Interviewer: The target is a DUF2190 family protein, with this sequence: MANTFKLKTKPSLTTSLAAYYTVPSSTTAVVLGISLANITSGSVTADVLVVSDTSDTETNANTYLGKGLPIPAGGTLEIMQGNKLVLQTTDAIQAKASATSSVDLLISVMEIT

The starting design is a 63-residue minibinder: IADQLRRAGISDDYMIEVARDLYDYLAPGSPEARRKLEALERARGKSDAEFDDAFNDFMNEVQ

Computed backbone of the complex, before any changes:
Amino acid sequence: MANTFKLKTKPSLTTSLAAYYTVPSSTTAVVLGISLANITSGSVTADVLVVSDTSDTETNANTYLGKGLPIPAGGTLEIMQGNKLVLQTTDAIQAKASATSSVDLLISVMEIT
Amino acid sequence: IADQLRRAGISDDYMIEVARDLYDYLAPGSPEARRKLEALERARGKSDAEFDDAFNDFMNEVQ
């Protein structure tokens, strides 16, 4: 087994949920942090959704890590707040913002293969 | 968190390696995190509940 630390970035979220990290095949991911930065002079909100796309026998519903998360002008929100989340192959982190060109996303993970 | 890694087939021995890598990455030099990492290493070979408690305690420290 091997541990690999990865940073996933997406500048400028859209107003539609889309996946910005999907766990690779034969991989367990420990999500270390999710950062949302409002790069505008106005207040915006963001949503972060965990998609459980399990090919195993367990049925999980998709669950918001945050919905309507308020991010003040020029502010940054760390939504994991030190908590850790374990994802399996094909699980995904999706996100959107209330306005285009407003929120930059960073996802920090450790992948165990 | 420990039970999720265990269900993914990650052994107790490898969970210690995960913890060591997280210490180096998130909390290098932290005395409290080091103390909890050492406690986890001492829990090797104990019951799953005792090992998992030590692992989760470490994971909470490196927040």

How does it sit on the target?

Designer: Every structure and change in binding here is predicted by computation, not measured. The binder lies against a largely hydrophobic patch of the target's strands. From its second helix, V18, L22 and Y25 cover target F5, L32 and M110, while Y14 and D21 hydrogen-bond to target N3. Binder I1, Q4 and L5 gather around target V86, and binder M59 and Q63 rest on the target loop carrying G82 and K84.

Interviewer: What does V18N do?

Designer: The modelled interface deteriorates sharply. Valine rests against target M110, but with asparagine the binder has no reliable predicted placement. A polar amide is probably costly to bury on this greasy surface. The starting sequence remains the working design.

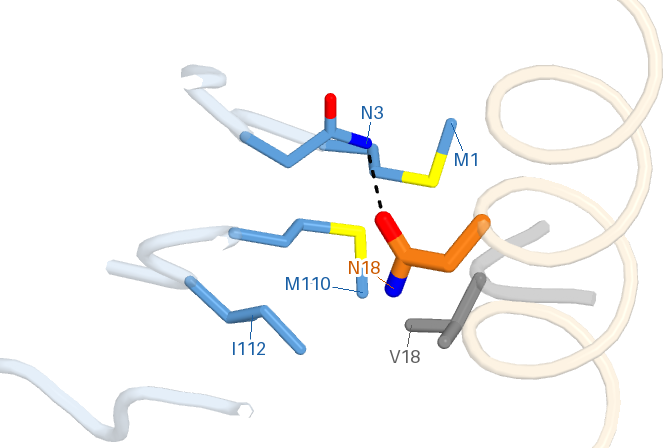
V18N is shown with the old side chain in gray, the new one in orange, and target M1, N3, M110 and I112 in blue. These views use one predicted model apiece and draw its polar contacts as dashes; a bond that most other predictions lack is treated as absent in the text.

Interviewer: How about Q4M+A8L+Y14H+Y25S?

Designer: The interface deteriorates badly, and the model cannot place the binder with confidence. Binder Y14 normally lies against target M1, N3 and I112 and hydrogen-bonds to A2 and N3, while binder Y25 covers target F5 and L32. Shrinking both tyrosines plausibly sacrifices packing, though the mutations in the first helix could contribute. None is kept.

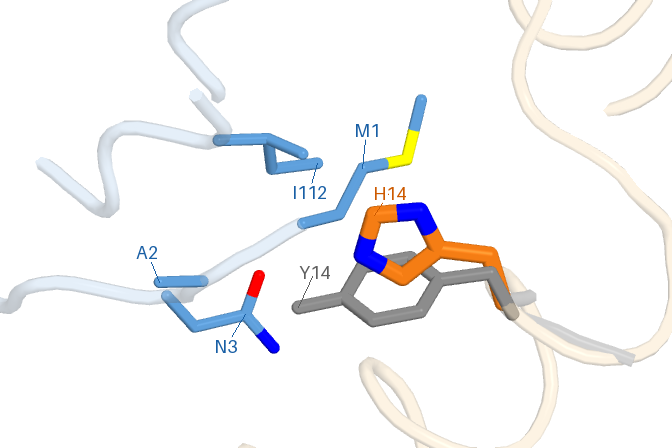
Y14H is laid onto the earlier design's pose, beside target M1, A2, N3 and I112.

Interviewer: And A8L+D21Y+Q63S?

Designer: This design is dropped, with a large deterioration and no dependable pose. In the working design, D21 hydrogen-bonds to target N3 and touches F5, Q63 meets target G82, and A8 only grazes target T28 and Q88. A bulky tyrosine may be unable to reproduce the aspartate's bond, but its effect cannot be separated from the others.

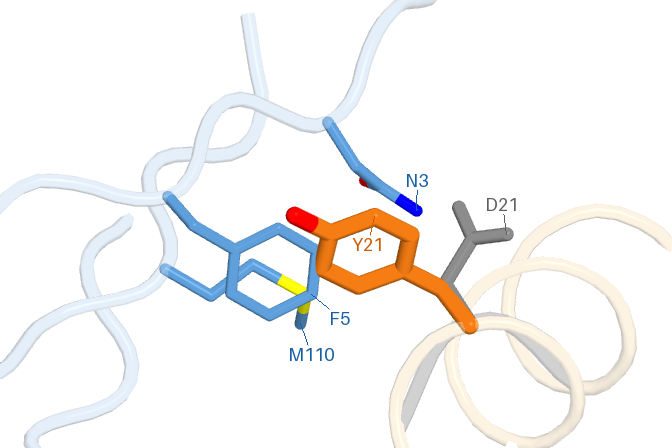
D21Y is superimposed on the earlier pose, with target N3, F5 and M110.

Interviewer: What happens with Q4M+Y14F+E17F?

Designer: The modelled interface deteriorates steeply, so the working design stands. Phenylalanine keeps the ring of binder Y14 but lacks its hydroxyl, a likely partner for target A2 and N3. Binder Q4, against target V86, and E17, at the fringe of target N3, also lose their polar groups. With no trustworthy pose, lost hydrogen bonding is only one possible cause.

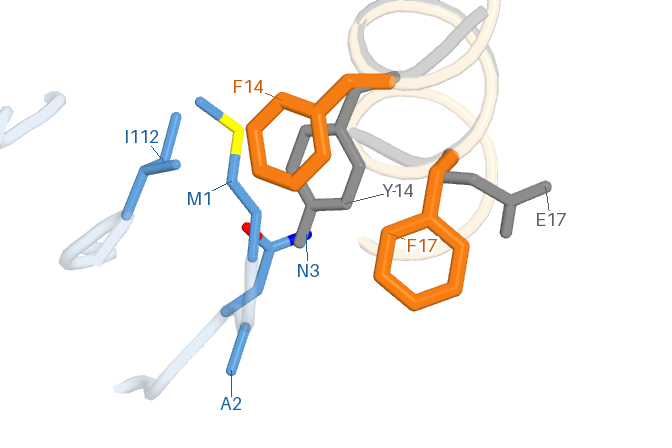
Y14F+E17F is overlaid on the earlier pose, near target M1, A2, N3 and I112.

Interviewer: What about V18I?

Designer: The modelled interface improves. Isoleucine keeps valine's contact with target M110 and also reaches I112. Both side chains are hydrophobic and branch close to the backbone, so the extra carbon seems to fill available space without changing the chemistry. This becomes the working design.

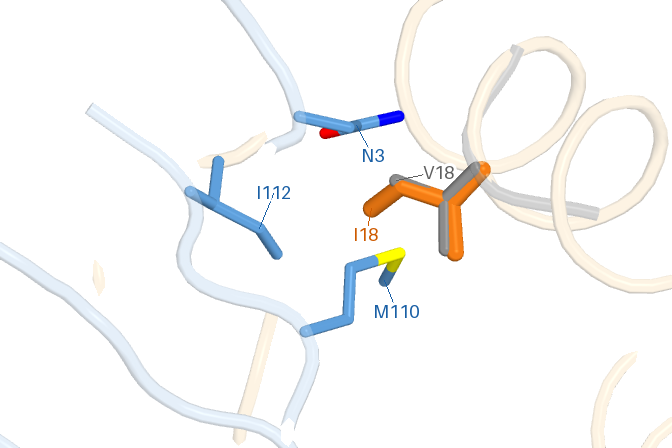
V18I appears with target N3, M110 and I112.

Interviewer: How does Y25D fare?

Designer: It brings a severe deterioration and is discarded. The tyrosine lies across target F5 and L32, whereas the aspartate design finds no convincing position. A short, charged side chain probably cannot cover those hydrophobic residues, and it gives up its surrounding water reluctantly.

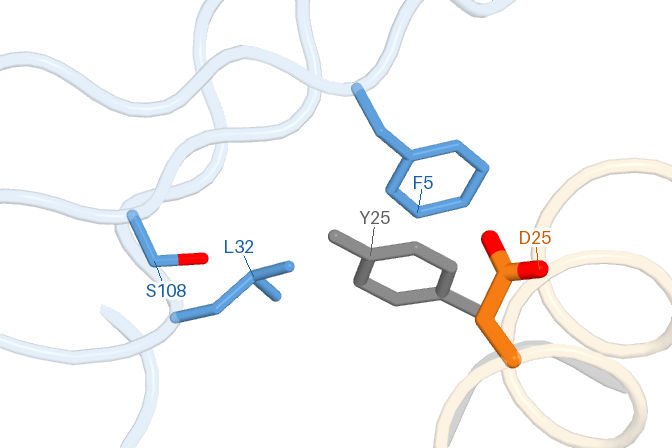
Y25D is placed on the earlier pose, next to target F5, L32 and S108.

Interviewer: And G9F?

Designer: The interface deteriorates greatly, so glycine stays. This binder loop residue only brushes target M1, and contacts do not explain why the prediction loses its confident placement. Glycine can adopt backbone angles that strain other residues, so the loop may need it to turn.

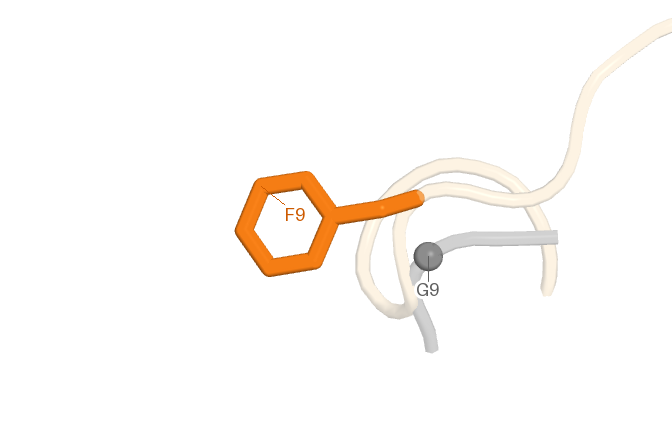
G9F is laid onto the earlier pose, with no target residue close enough to draw.

Interviewer: What comes of I1M+A8Q+Y14R?

Designer: Together they improve the modelled interface, and all are carried forward. Binder R14 keeps the tyrosine's contact with target M1 and its hydrogen bonds to N3 and the A2 backbone. It no longer packs against target N3, but adds a bond to the backbone of T113, which suits arginine's long reach and donor-rich tip. In the first helix, Q8 settles against target Q88, which alanine hardly reaches. Binder M1 touches target K84 and V86, as isoleucine does. Elsewhere, binder M59 gains a backbone hydrogen bond with target K84, and binder I10 loses contact with target M1. No single mutation can take the credit.

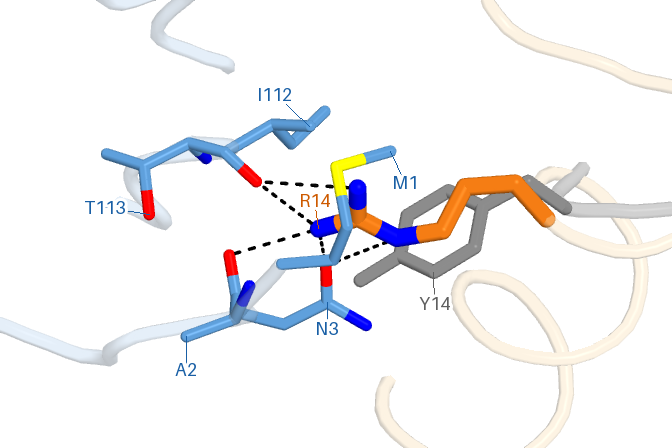
Y14R is shown among target M1, A2, N3, I112 and T113.

Interviewer: What does M1I+Q8P+I18V do?

Designer: The modelled interface deteriorates heavily, and the design is set aside. Binder I1 holds target V86 but not K84, and binder P8 keeps only a glancing contact with target T28 and Q88. Binder V18 still reaches target M110 and I112, and Q4 even gains a backbone hydrogen bond with target Q88. Proline may disturb the first helix, and I18V undoes an earlier gain, but their shares are unknown.

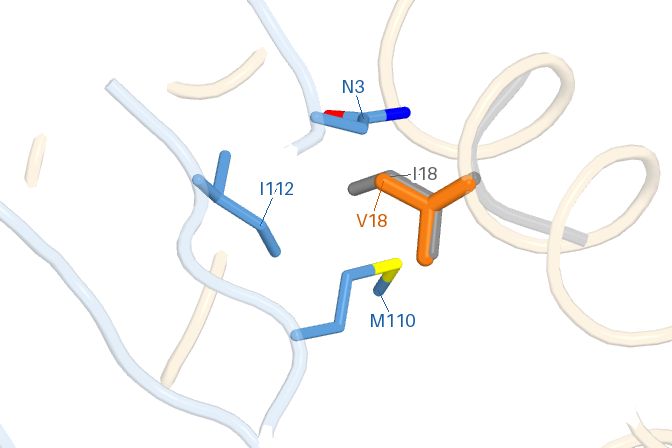
I18V is drawn beside target N3, M110 and I112.

Interviewer: How about I10L+I18M+Y25F+V62E?

Designer: A large deterioration follows, with no credible pose, and nothing is kept. In the working design, I10 and I18 meet target I112, I18 also meets M110, and Y25 covers target F5 and L32. Their replacements are hydrophobic, so shape may matter as well as greasiness. However, V62E also adds a charge where the binder's tail makes a backbone hydrogen bond with target K84.

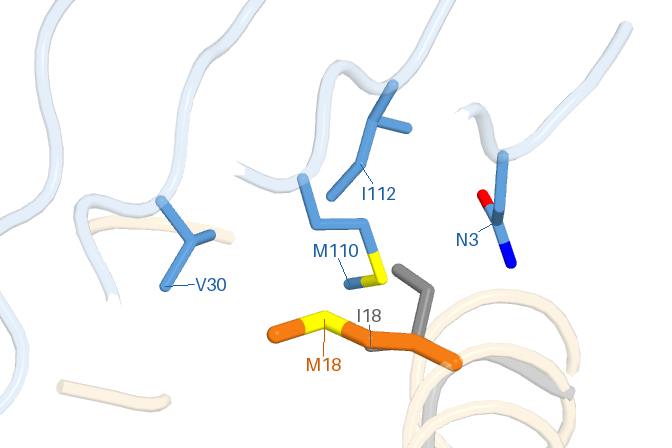
I18M appears alongside target N3, V30, M110 and I112.

Interviewer: And R14T+E17T+V62W?

Designer: The interface deteriorates drastically, leaving the placement uncertain and the working design unchanged. Threonine is probably too short to bridge target A2, N3 and T113 as arginine does. Tryptophan could also crowd the binder's tail near target K84, while binder E17 has little contact to lose.

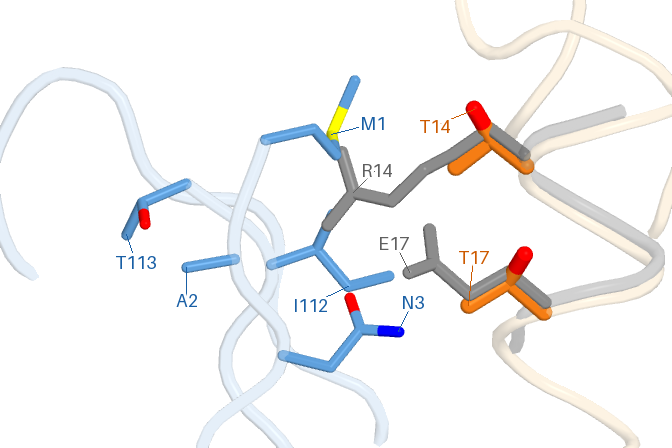
R14T+E17T is shown with target M1, A2, N3, I112 and T113.

Interviewer: What happens with Y25I?

Designer: The modelled interface deteriorates by a wide margin. Isoleucine still touches target F5 but loses L32. Hydrophobicity alone therefore seems insufficient here, and the tyrosine's length and flat ring probably let it span both residues. The binder keeps Y25.

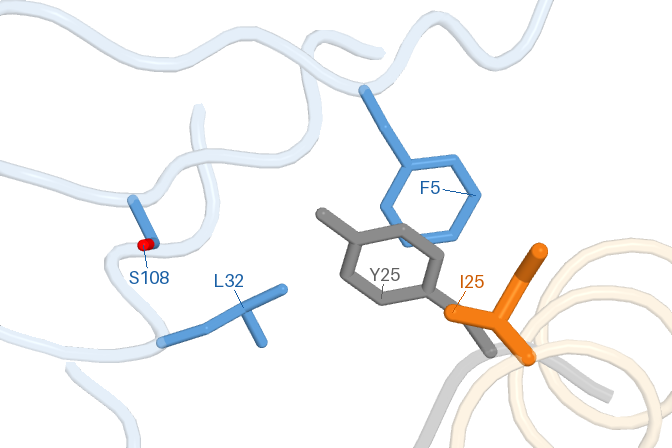
Y25I is drawn with target F5, L32 and S108.

Interviewer: What about L5I+E17G+S30D+A49E?

Designer: The modelled interface improves, making this the working design. The contacts do not explain why. Binder L5 by now only skims target T28, V86 and I112, and isoleucine skims just T28 and V86. Position 17, in the second helix, remains marginal to target N3. Neither binder position 30, in a loop, nor 49, in the fourth helix, has lasting target contact before or after.

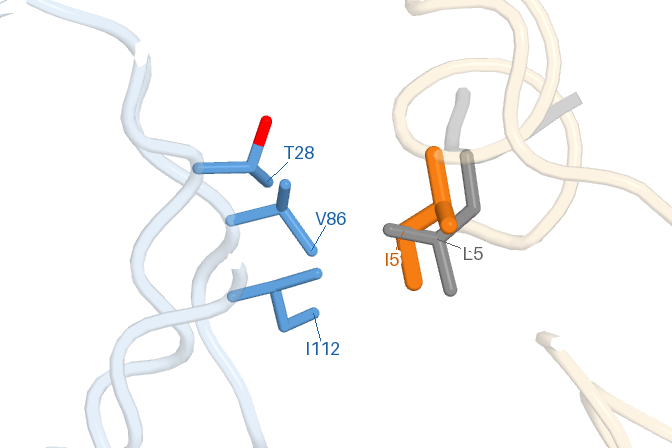
L5I appears near target T28, V86 and I112.

Interviewer: How does Q4V+R7T+D21A+L22Y fare?

Designer: It is rejected, as the interface deteriorates sharply and no reliable pose emerges. Binder L22 nestles among target F5, L32 and M110, where tyrosine may be too large. Alanine cannot make the side-chain bond from binder D21 to target N3. Binder Q4, which contacts target V86 and Q88, and R7, which hardly reaches target T57, change too, so the cause stays open.

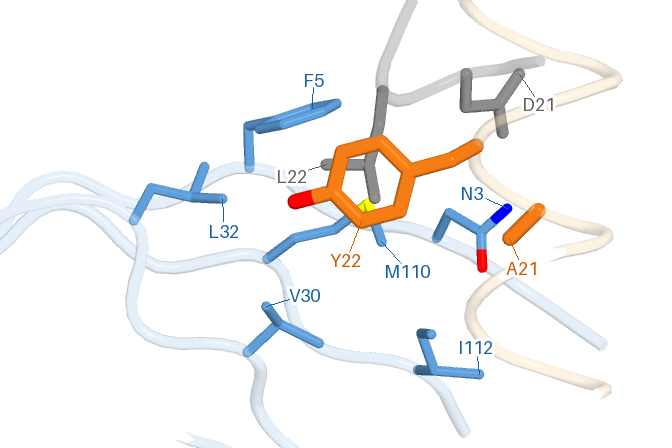
L22Y+D21A is shown against target N3, F5, V30, L32, M110 and I112.

Interviewer: And I5L+Q8H+Q63Y?

Designer: The modelled interface deteriorates greatly, despite new contacts. Binder L5 packs against target V86, and H8 touches and hydrogen-bonds to target D56 and Q88. At the binder's end, Y63 trades target G82 for V31, L32 and K84, bonding to the V31 backbone. Binder N60 gains a hydrogen bond to target K84, but M59 and V62 lose their backbone bonds with it. The rearranged tail may cost more than it gains, and the working design stands.

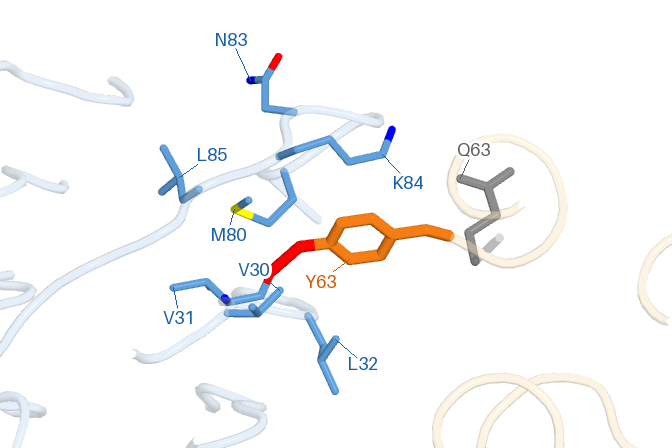
Q63Y is drawn among target V30, V31, L32, M80, N83, K84 and L85.

Interviewer: What comes of Q8E+I10Y+D24R+D30S?

Designer: The deterioration is large, and the contacts offer no clear reason. Binder E8 still rests on target Q88, and Y10 meets target I112 more fully than isoleucine does. Binder positions 24 and 30 make no steady contact either way. Altered charge or a crowded binder loop could be responsible. These mutations are left behind.

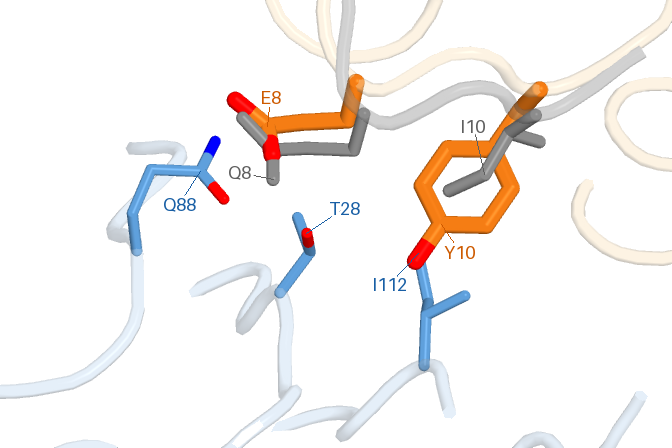
Q8E+I10Y appears with target T28, Q88 and I112.

Interviewer: Which design comes out best overall?

Designer: The one carrying I1M+L5I+A8Q+Y14R+E17G+V18I+S30D+A49E. Its modelled interface is greatly improved over the start and confidently predicted. Its sequence is: MADQIRRQGISDDRMIGIARDLYDYLAPGDPEARRKLEALERARGKSDEEFDDAFNDFMNEVQ

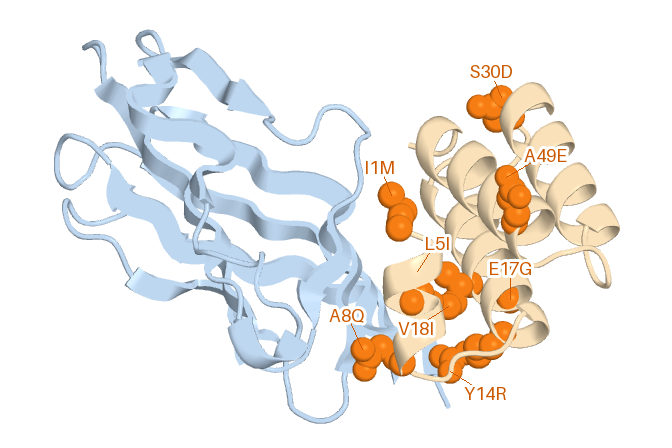
The whole final complex shows the target in pale blue and the binder in pale orange, with side chains that differ from the start as orange spheres.

Interviewer: So what does this target want from a binder?

Designer: The predictions favor a closely fitted hydrophobic face on the binder's second helix: isoleucine at 18 against target M110 and I112, leucine at 22 among target F5, L32 and M110, and tyrosine at 25 spanning target F5 and L32. The evidence is cleanest at 18 and 25, where single mutations isolate the effect.

Around that face, they favor hydrogen bonds, with a long donor such as binder R14 reaching target A2, N3 and T113, and a short acceptor such as binder D21 meeting target N3. Binder M1, Q4 and Q8 cover target K84, V86 and Q88, while binder M59 and V62 hold target K84 through backbone bonds. These preferences are less certain because they come from combined mutations.

The predictions argue against a small polar residue at 18, a short or charged one at 25, and bulk in place of the loop glycine at 9. More tentatively, they discourage proline in the first helix and changes that disturb the tail's hold on target K84, even when those changes add contacts elsewhere.